Engineer: The target is NADP-reducing hydrogenase subunit HndB: MNLEELKAIRDKAQKDIQLRQKQARVKIVVGMGTSGIASGAREVLKAFVDEIANRNLVDVMVTQTGEKGLASQEPMIEVLEEGKPGVVYGNMSPEKAKKVVAEHIVNGNPVLEYVIETT

The starting nanobody, numbered sequentially rather than by an antibody scheme, is: EVQLVESGGGLVQAGGFLRLSCELRGSTISGYFMAWFRQAPGKEREFVAGMRVATIYEEFVKGRFTISRDNAKSTVYLQMSSLKPEDTAIYFCARSSPNGGYPFPDGVDYWGRGTQVTVSS

A model of the two together, with the target as the first chain:
Amino acid sequence: MNLEELKAIRDKAQKDIQLRQKQARVKIVVGMGTSGIASGAREVLKAFVDEIANRNLVDVMVTQTGEKGLASQEPMIEVLEEGKPGVVYGNMSPEKAKKVVAEHIVNGNPVLEYVIETT
Amino acid sequence: EVQLVESGGGLVQAGGFLRLSCELRGSTISGYFMAWFRQAPGKEREFVAGMRVATIYEEFVKGRFTISRDNAKSTVYLQMSSLKPEDTAIYFCARSSPNGGYPFPDGVDYWGRGTQVTVSS
Repeated sequence: MNLEELKAIRDKAQKDIQLRQKQARVKIVVGMGTSGIASGAREVLKAFVDEIANRNLVDVMVTQTGEKGLASQEPMIEVLEEGKPGVVYGNMSPEKAKKVVAEHIVNGNPVLEYVIETT
Repeated sequence: EVQLVESGGGLVQAGGFLRLSCELRGSTISGYFMAWFRQAPGKEREFVAGMRVATIYEEFVKGRFTISRDNAKSTVYLQMSSLKPEDTAIYFCARSSPNGGYPFPDGVDYWGRGTQVTVSS
């Protein structure tokens, strides 16, 4: 395989990956500011990563952001699906993350009990 | 011996592209969270992207980078596009600790030696 063929493979792979990333069915935004981490955001993120992997949900993308909302409602996450309002969950825990995966991400039903805002 | 070997760094003009590769030798990436971090001069090492199944990106990535993996080749990739001078850094590959999900720096088992990415304006 010559250098031109290697470049072509790289360029095609980049385009395919970019298209797949833009077409992720679900995007999760996790607040990872200092106060969020102190309230357990790392454990919540880990729970999402683990549960998504256990269920092999290949169409989920996660973005980490800094401060997100009020400290009294942390840890906070937002679930985004194309064509739907964003859903912000607060006071998250690893167990609540598993429920959000099962009910919202898999079944399409927001866990209204945990919702603090829609966007 | 377990080693992470990064490659693909270099000098590129702003707006350019690079593909970083990281091969794990002496062990497996299957089932492990693999990540890319970066460190600019005078700054702390920061998370860029990672994955086990779901992809995780730091907010500054804004769709410009894509992580992928090939478990059969024990290799993880970072496809970088729309590169900016601010992306200039040494990029490090990392594998989480055993049974790990998303690795924070203190949860990383193995670091690569890094590959330099330099983006000129």

Analyst: All structures and binding effects discussed here are computed, not measured.

Engineer: What does T55R do in the binder's CDR2?

Analyst: It is predicted to stabilize the complex. Both threonine and arginine make a backbone hydrogen bond with the target's strand at V62, while binder framework residue T66 loses its contacts with target I17 and Q21. These contacts don't explain the gain. T55R is carried forward in the reference, the best design so far.

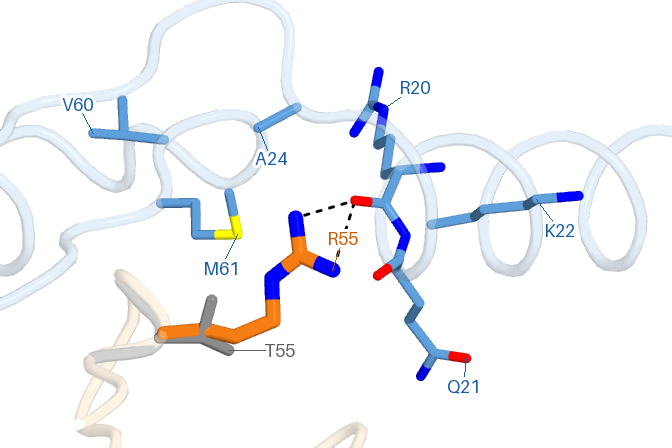
T55R near target Q21, V60 and M61, with the old side chain gray, the new one orange and target residues blue. These views use one predicted model apiece and draw its polar contacts as dashes; only those that persist from model to model count as bonds in the text.

Engineer: And R52Y, in the same loop?

Analyst: Predicted binding is much weaker. The arginine forms a salt bridge with D50 on the target's helix and rests against target A53. Tyrosine still reaches A53 but has no charge to pair with D50, which probably accounts for the loss.

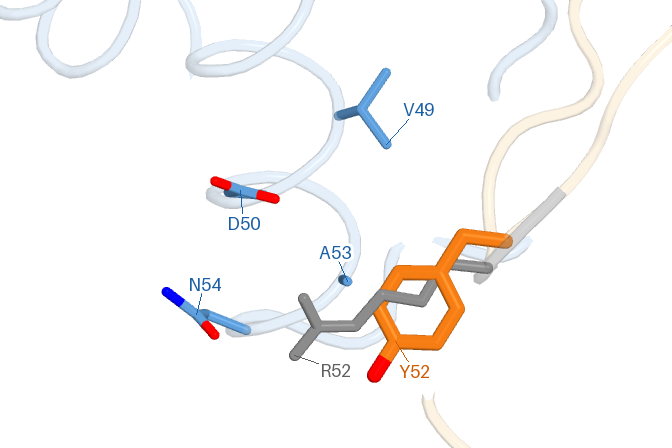
R52Y beside target V49, D50 and A53.

Engineer: What about R55F?

Analyst: By the model, this design is far less likely to bind. The arginine has its backbone bond to target V62, but with phenylalanine the binder cannot be placed reliably. A rigid, nonpolar ring may suit this strand edge poorly.

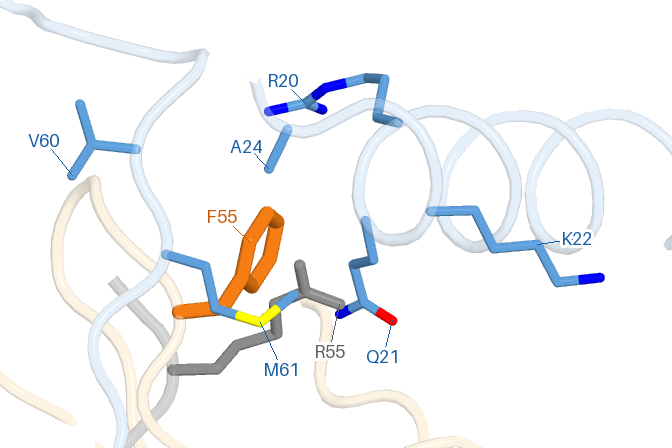
R55F with target Q21, V60 and M61.

Engineer: How does I56F fare next door?

Analyst: It is predicted to destabilize the complex severely. The isoleucine sits between the target's helix and strand, against V49, V62 and Q64. The variant has no dependable pose, perhaps because the ring is too large for that space.

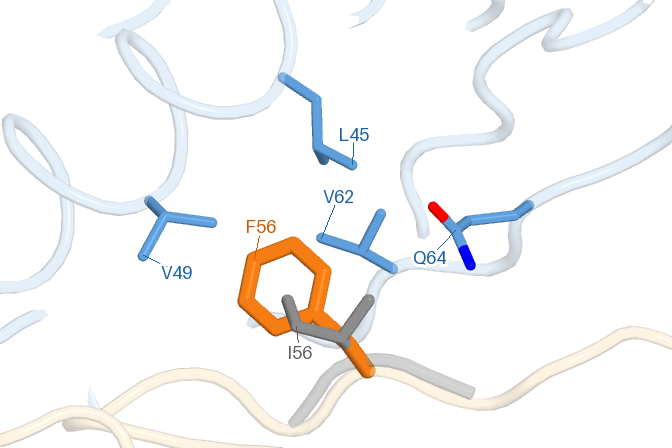
I56F laid onto the earlier design's pose, among target L45, V49, V62 and Q64.

Engineer: What happens in CDR3 with G100Y?

Analyst: The edit is predicted to be very damaging. Glycine only grazes target K46, and with tyrosine the model finds no convincing arrangement. The loop may lack room for a bulky residue here.

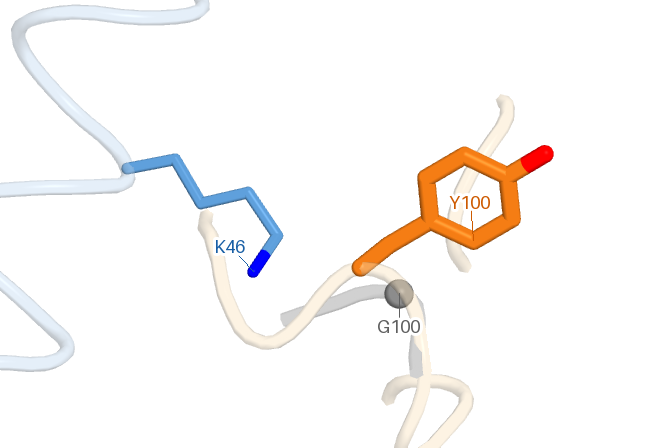
G100Y near target K46.

Engineer: Back in CDR2, what does E59Y give?

Analyst: Far weaker predicted binding. The glutamate's backbone bonds to that of target Q64, and it both hydrogen-bonds to and lies against target T65. Tyrosine leaves the pose uncertain, suggesting that an aromatic ring cannot take over this polar role.

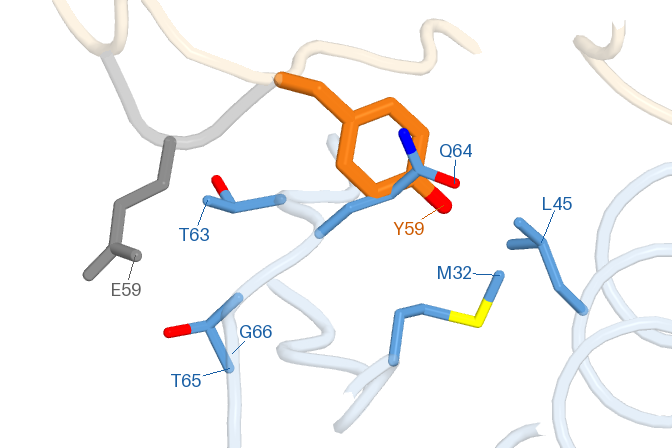
E59Y laid onto the earlier design's pose, near target Q64, T65 and G66.

Engineer: And I56Y?

Analyst: That is also predicted to be highly damaging. No reliable pose replaces isoleucine's fit against target V49, V62 and Q64. Since rings fare badly with or without a hydroxyl, size or shape is the likely problem.

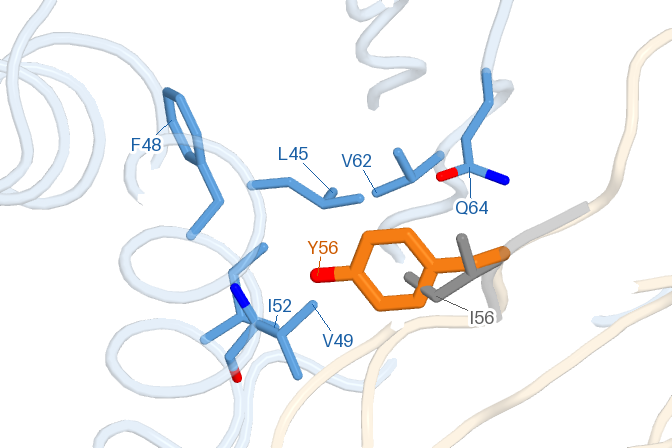
I56Y laid onto the earlier design's pose, among target L45, V49, I52 and V62.

Engineer: What does the model make of R52N?

Analyst: It predicts a large destabilization. The short, neutral asparagine gives up the salt bridge to target D50 and merely brushes target V49 and A53. Binder A54 also loses contact with target V60. As with tyrosine, the missing charge is a plausible cause.

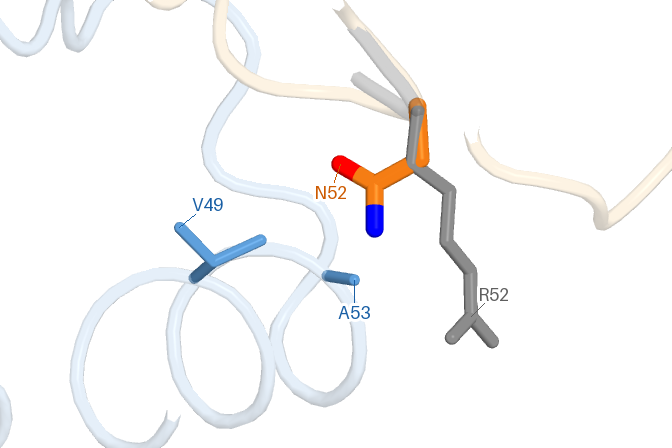
R52N near target V49 and A53, with the old binder laid onto the new pose.

Engineer: How about R52K?

Analyst: Predicted binding is stronger. Lysine keeps the salt bridge to target D50 and the contact with target A53, and adds packing against target V49. Binder P103 also comes to rest on target Q64. The slimmer side chain may fit the helix better while supplying the same charge. R52K joins T55R in the reference.

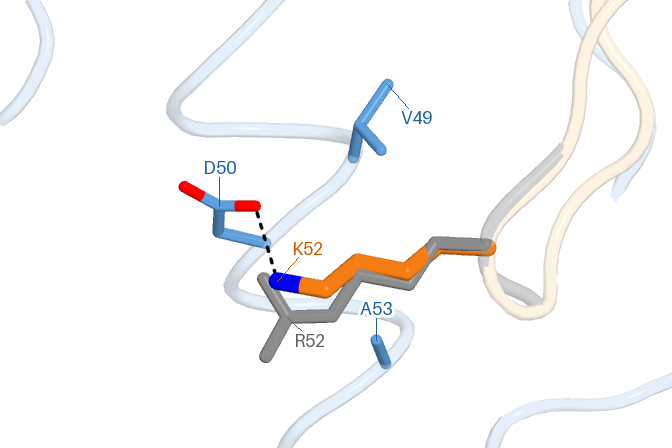
R52K beside target V49, D50 and A53, with the old binder laid onto the new pose.

Engineer: What does E59Y do on this new reference?

Analyst: Again the design is much less likely to bind, by the model. Glutamate holds target Q64 and T65, whereas tyrosine yields no trustworthy pose. Lysine at binder position 52 does not rescue it.

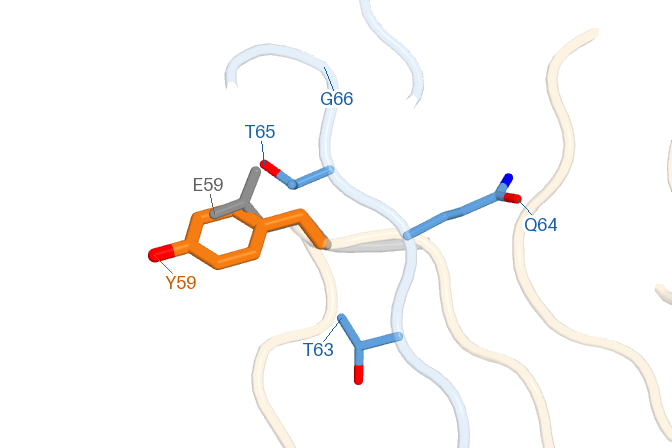
E59Y beside target T63, Q64, T65 and G66.

Engineer: And G101Y in CDR3?

Analyst: It is predicted to be tolerated, with no real gain. Glycine hardly reaches target R42, while tyrosine lies against target R42, E43 and K46. Binder V53 also picks up target N56, and binder G100 gains a backbone hydrogen bond to K46. The added contacts bring no predicted benefit, so the reference keeps glycine.

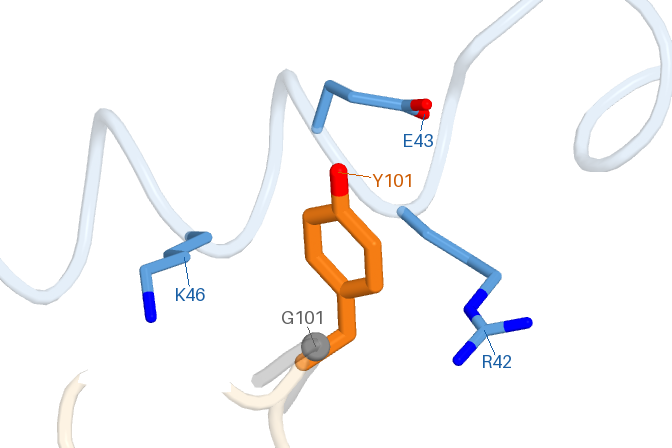
G101Y alongside target R42, E43 and K46.

Engineer: What comes of V53M in CDR2?

Analyst: It is predicted to destabilize the complex greatly. The binder's valine nestles against target A53 and V58, where the helix gives way to a loop. With methionine no pose is credible, possibly because the longer chain overfills the site.

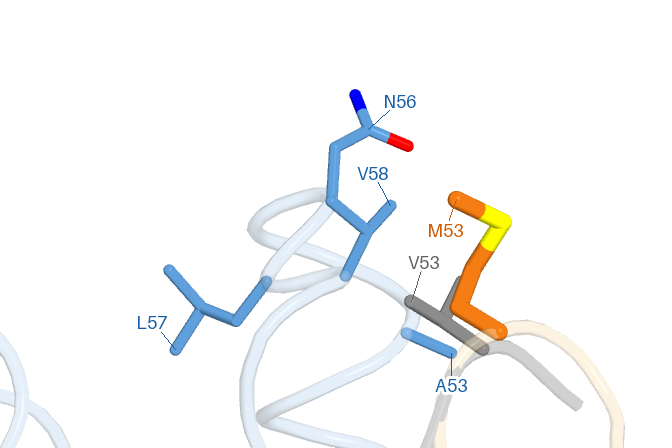
V53M near target A53, N56, L57 and V58.

Engineer: And F104M in CDR3?

Analyst: Predicted binding is essentially unchanged. Phenylalanine covers target M32, I37 and R42, and methionine retains only R42, while binder I56 gains contact with target Q64. The ring seems dispensable, but the reference stays as it is.

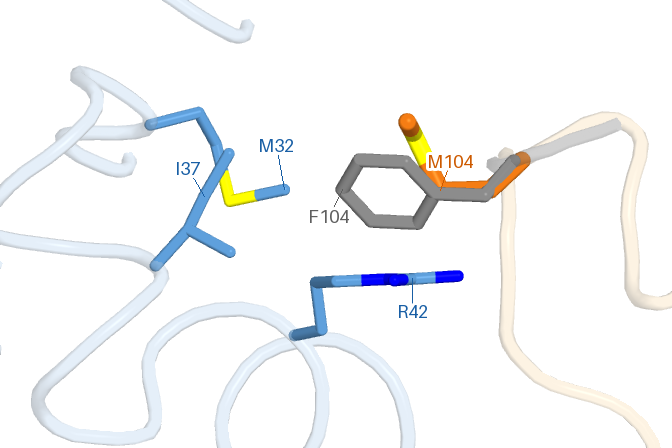
F104M with target M32, I37 and R42.

Engineer: What about its neighbor, with P103A?

Analyst: That edit is predicted to be advantageous. Proline presses on target L45 and Q64, which alanine only skims. However, binder G100 gains a backbone hydrogen bond to target K46, and binder Y102 settles against target D50. Removing proline's constraint may let the loop sit better along the helix. The reference now carries T55R+R52K+P103A.

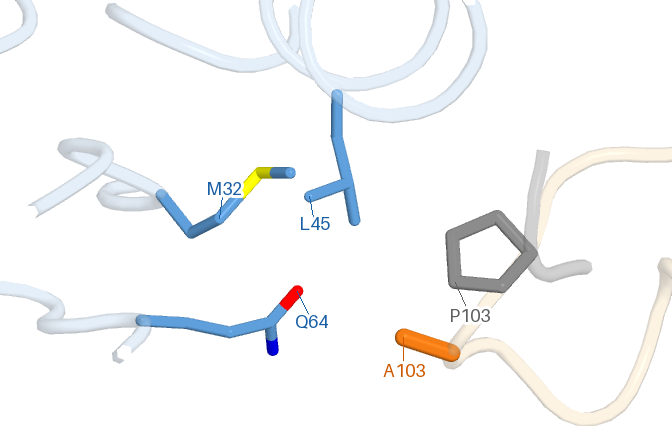
P103A near target M32, L45 and Q64.

Engineer: How does G100D compare with that?

Analyst: It is predicted to be tolerated, leaving things about level. Glycine's backbone bond to target K46 disappears, and aspartate makes only faint contact, with no salt bridge despite the opposite charges. Glycine stays.

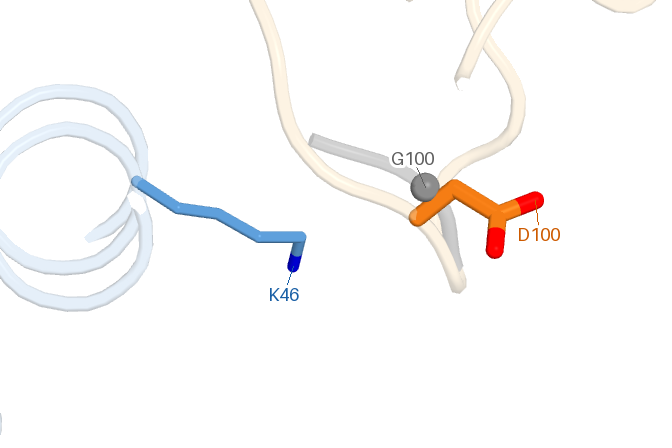
G100D near target K46.

Engineer: And G100S?

Analyst: Predicted binding again stays about the same. Serine also drops the backbone bond and scarcely meets target K46, so that bond appears optional. Small residues seem acceptable here, unlike tyrosine on an earlier reference. The edit is not kept.

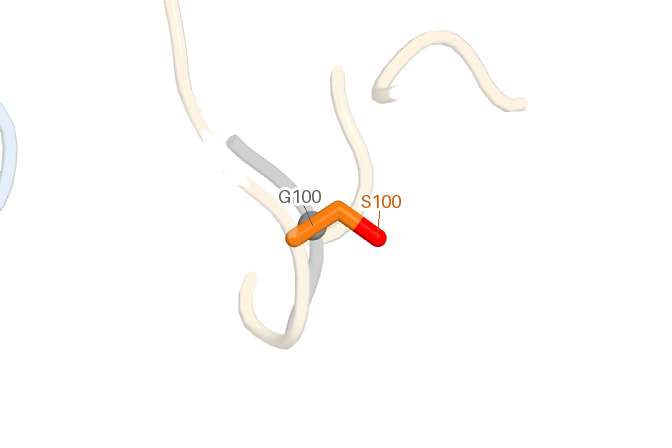
G100S, with the old binder laid onto the new pose and no target residue close enough to draw.

Engineer: What does R55L do in CDR2?

Analyst: It is predicted to be very damaging. In this reference the arginine leans on target Q21. Leucine loses that contact but keeps the backbone bond to target V62. Binder Y57 and E59 lose their backbone bonds to target Q64, and E59 its hydrogen bond to target T65. New framework contacts, binder F65 with target Q21 and binder T66 with target I17, apparently cannot compensate. Taken with phenylalanine, this suggests that the position prefers a polar side chain.

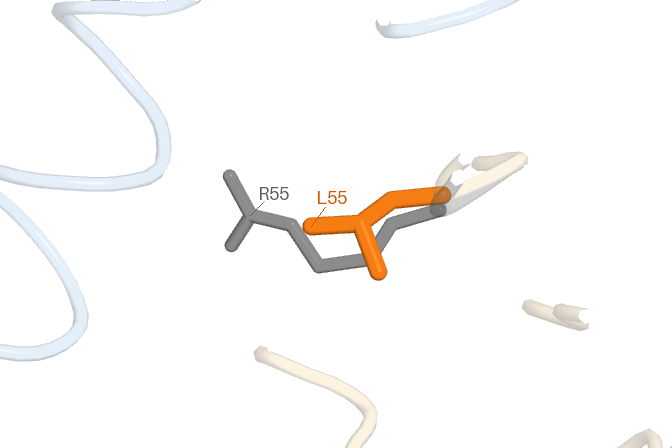
R55L, with the old binder laid onto the new pose and no target residue close enough to draw.

Engineer: Which design is best overall?

Analyst: T55R+R52K+P103A, which has a confidently modelled interface and far stronger predicted binding than the start. Its sequence is: EVQLVESGGGLVQAGGFLRLSCELRGSTISGYFMAWFRQAPGKEREFVAGMKVARIYEEFVKGRFTISRDNAKSTVYLQMSSLKPEDTAIYFCARSSPNGGYAFPDGVDYWGRGTQVTVSS

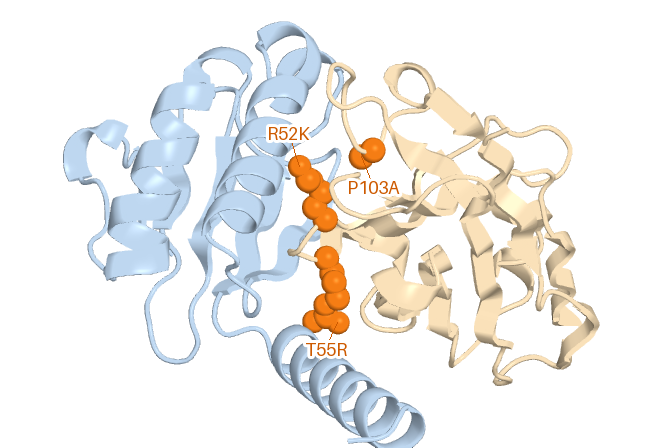
The final complex, with the target pale blue, the binder pale orange and the changed side chains as orange spheres.

Engineer: So what does this target want from a binder?

Analyst: The predictions favor a CDR2 that pairs its backbone with the target's strand, through binder R55, Y57 and E59 against target V62 and Q64. They favor a positive charge at binder position 52 for target D50, with lysine ahead of arginine. They also favor compact, branched hydrophobic residues at binder 53 and 56, arginine at 55, and glutamate at 59 facing target T65.

In CDR3, which lies along the target's helix from R42 to D50, the model prefers alanine to proline at 103 and a small residue at 100, while accepting tyrosine at 101 or methionine at 104. It disfavors neutral residues at 52, methionine at 53, leucine or phenylalanine at 55, and aromatic rings at 56, 59 and 100.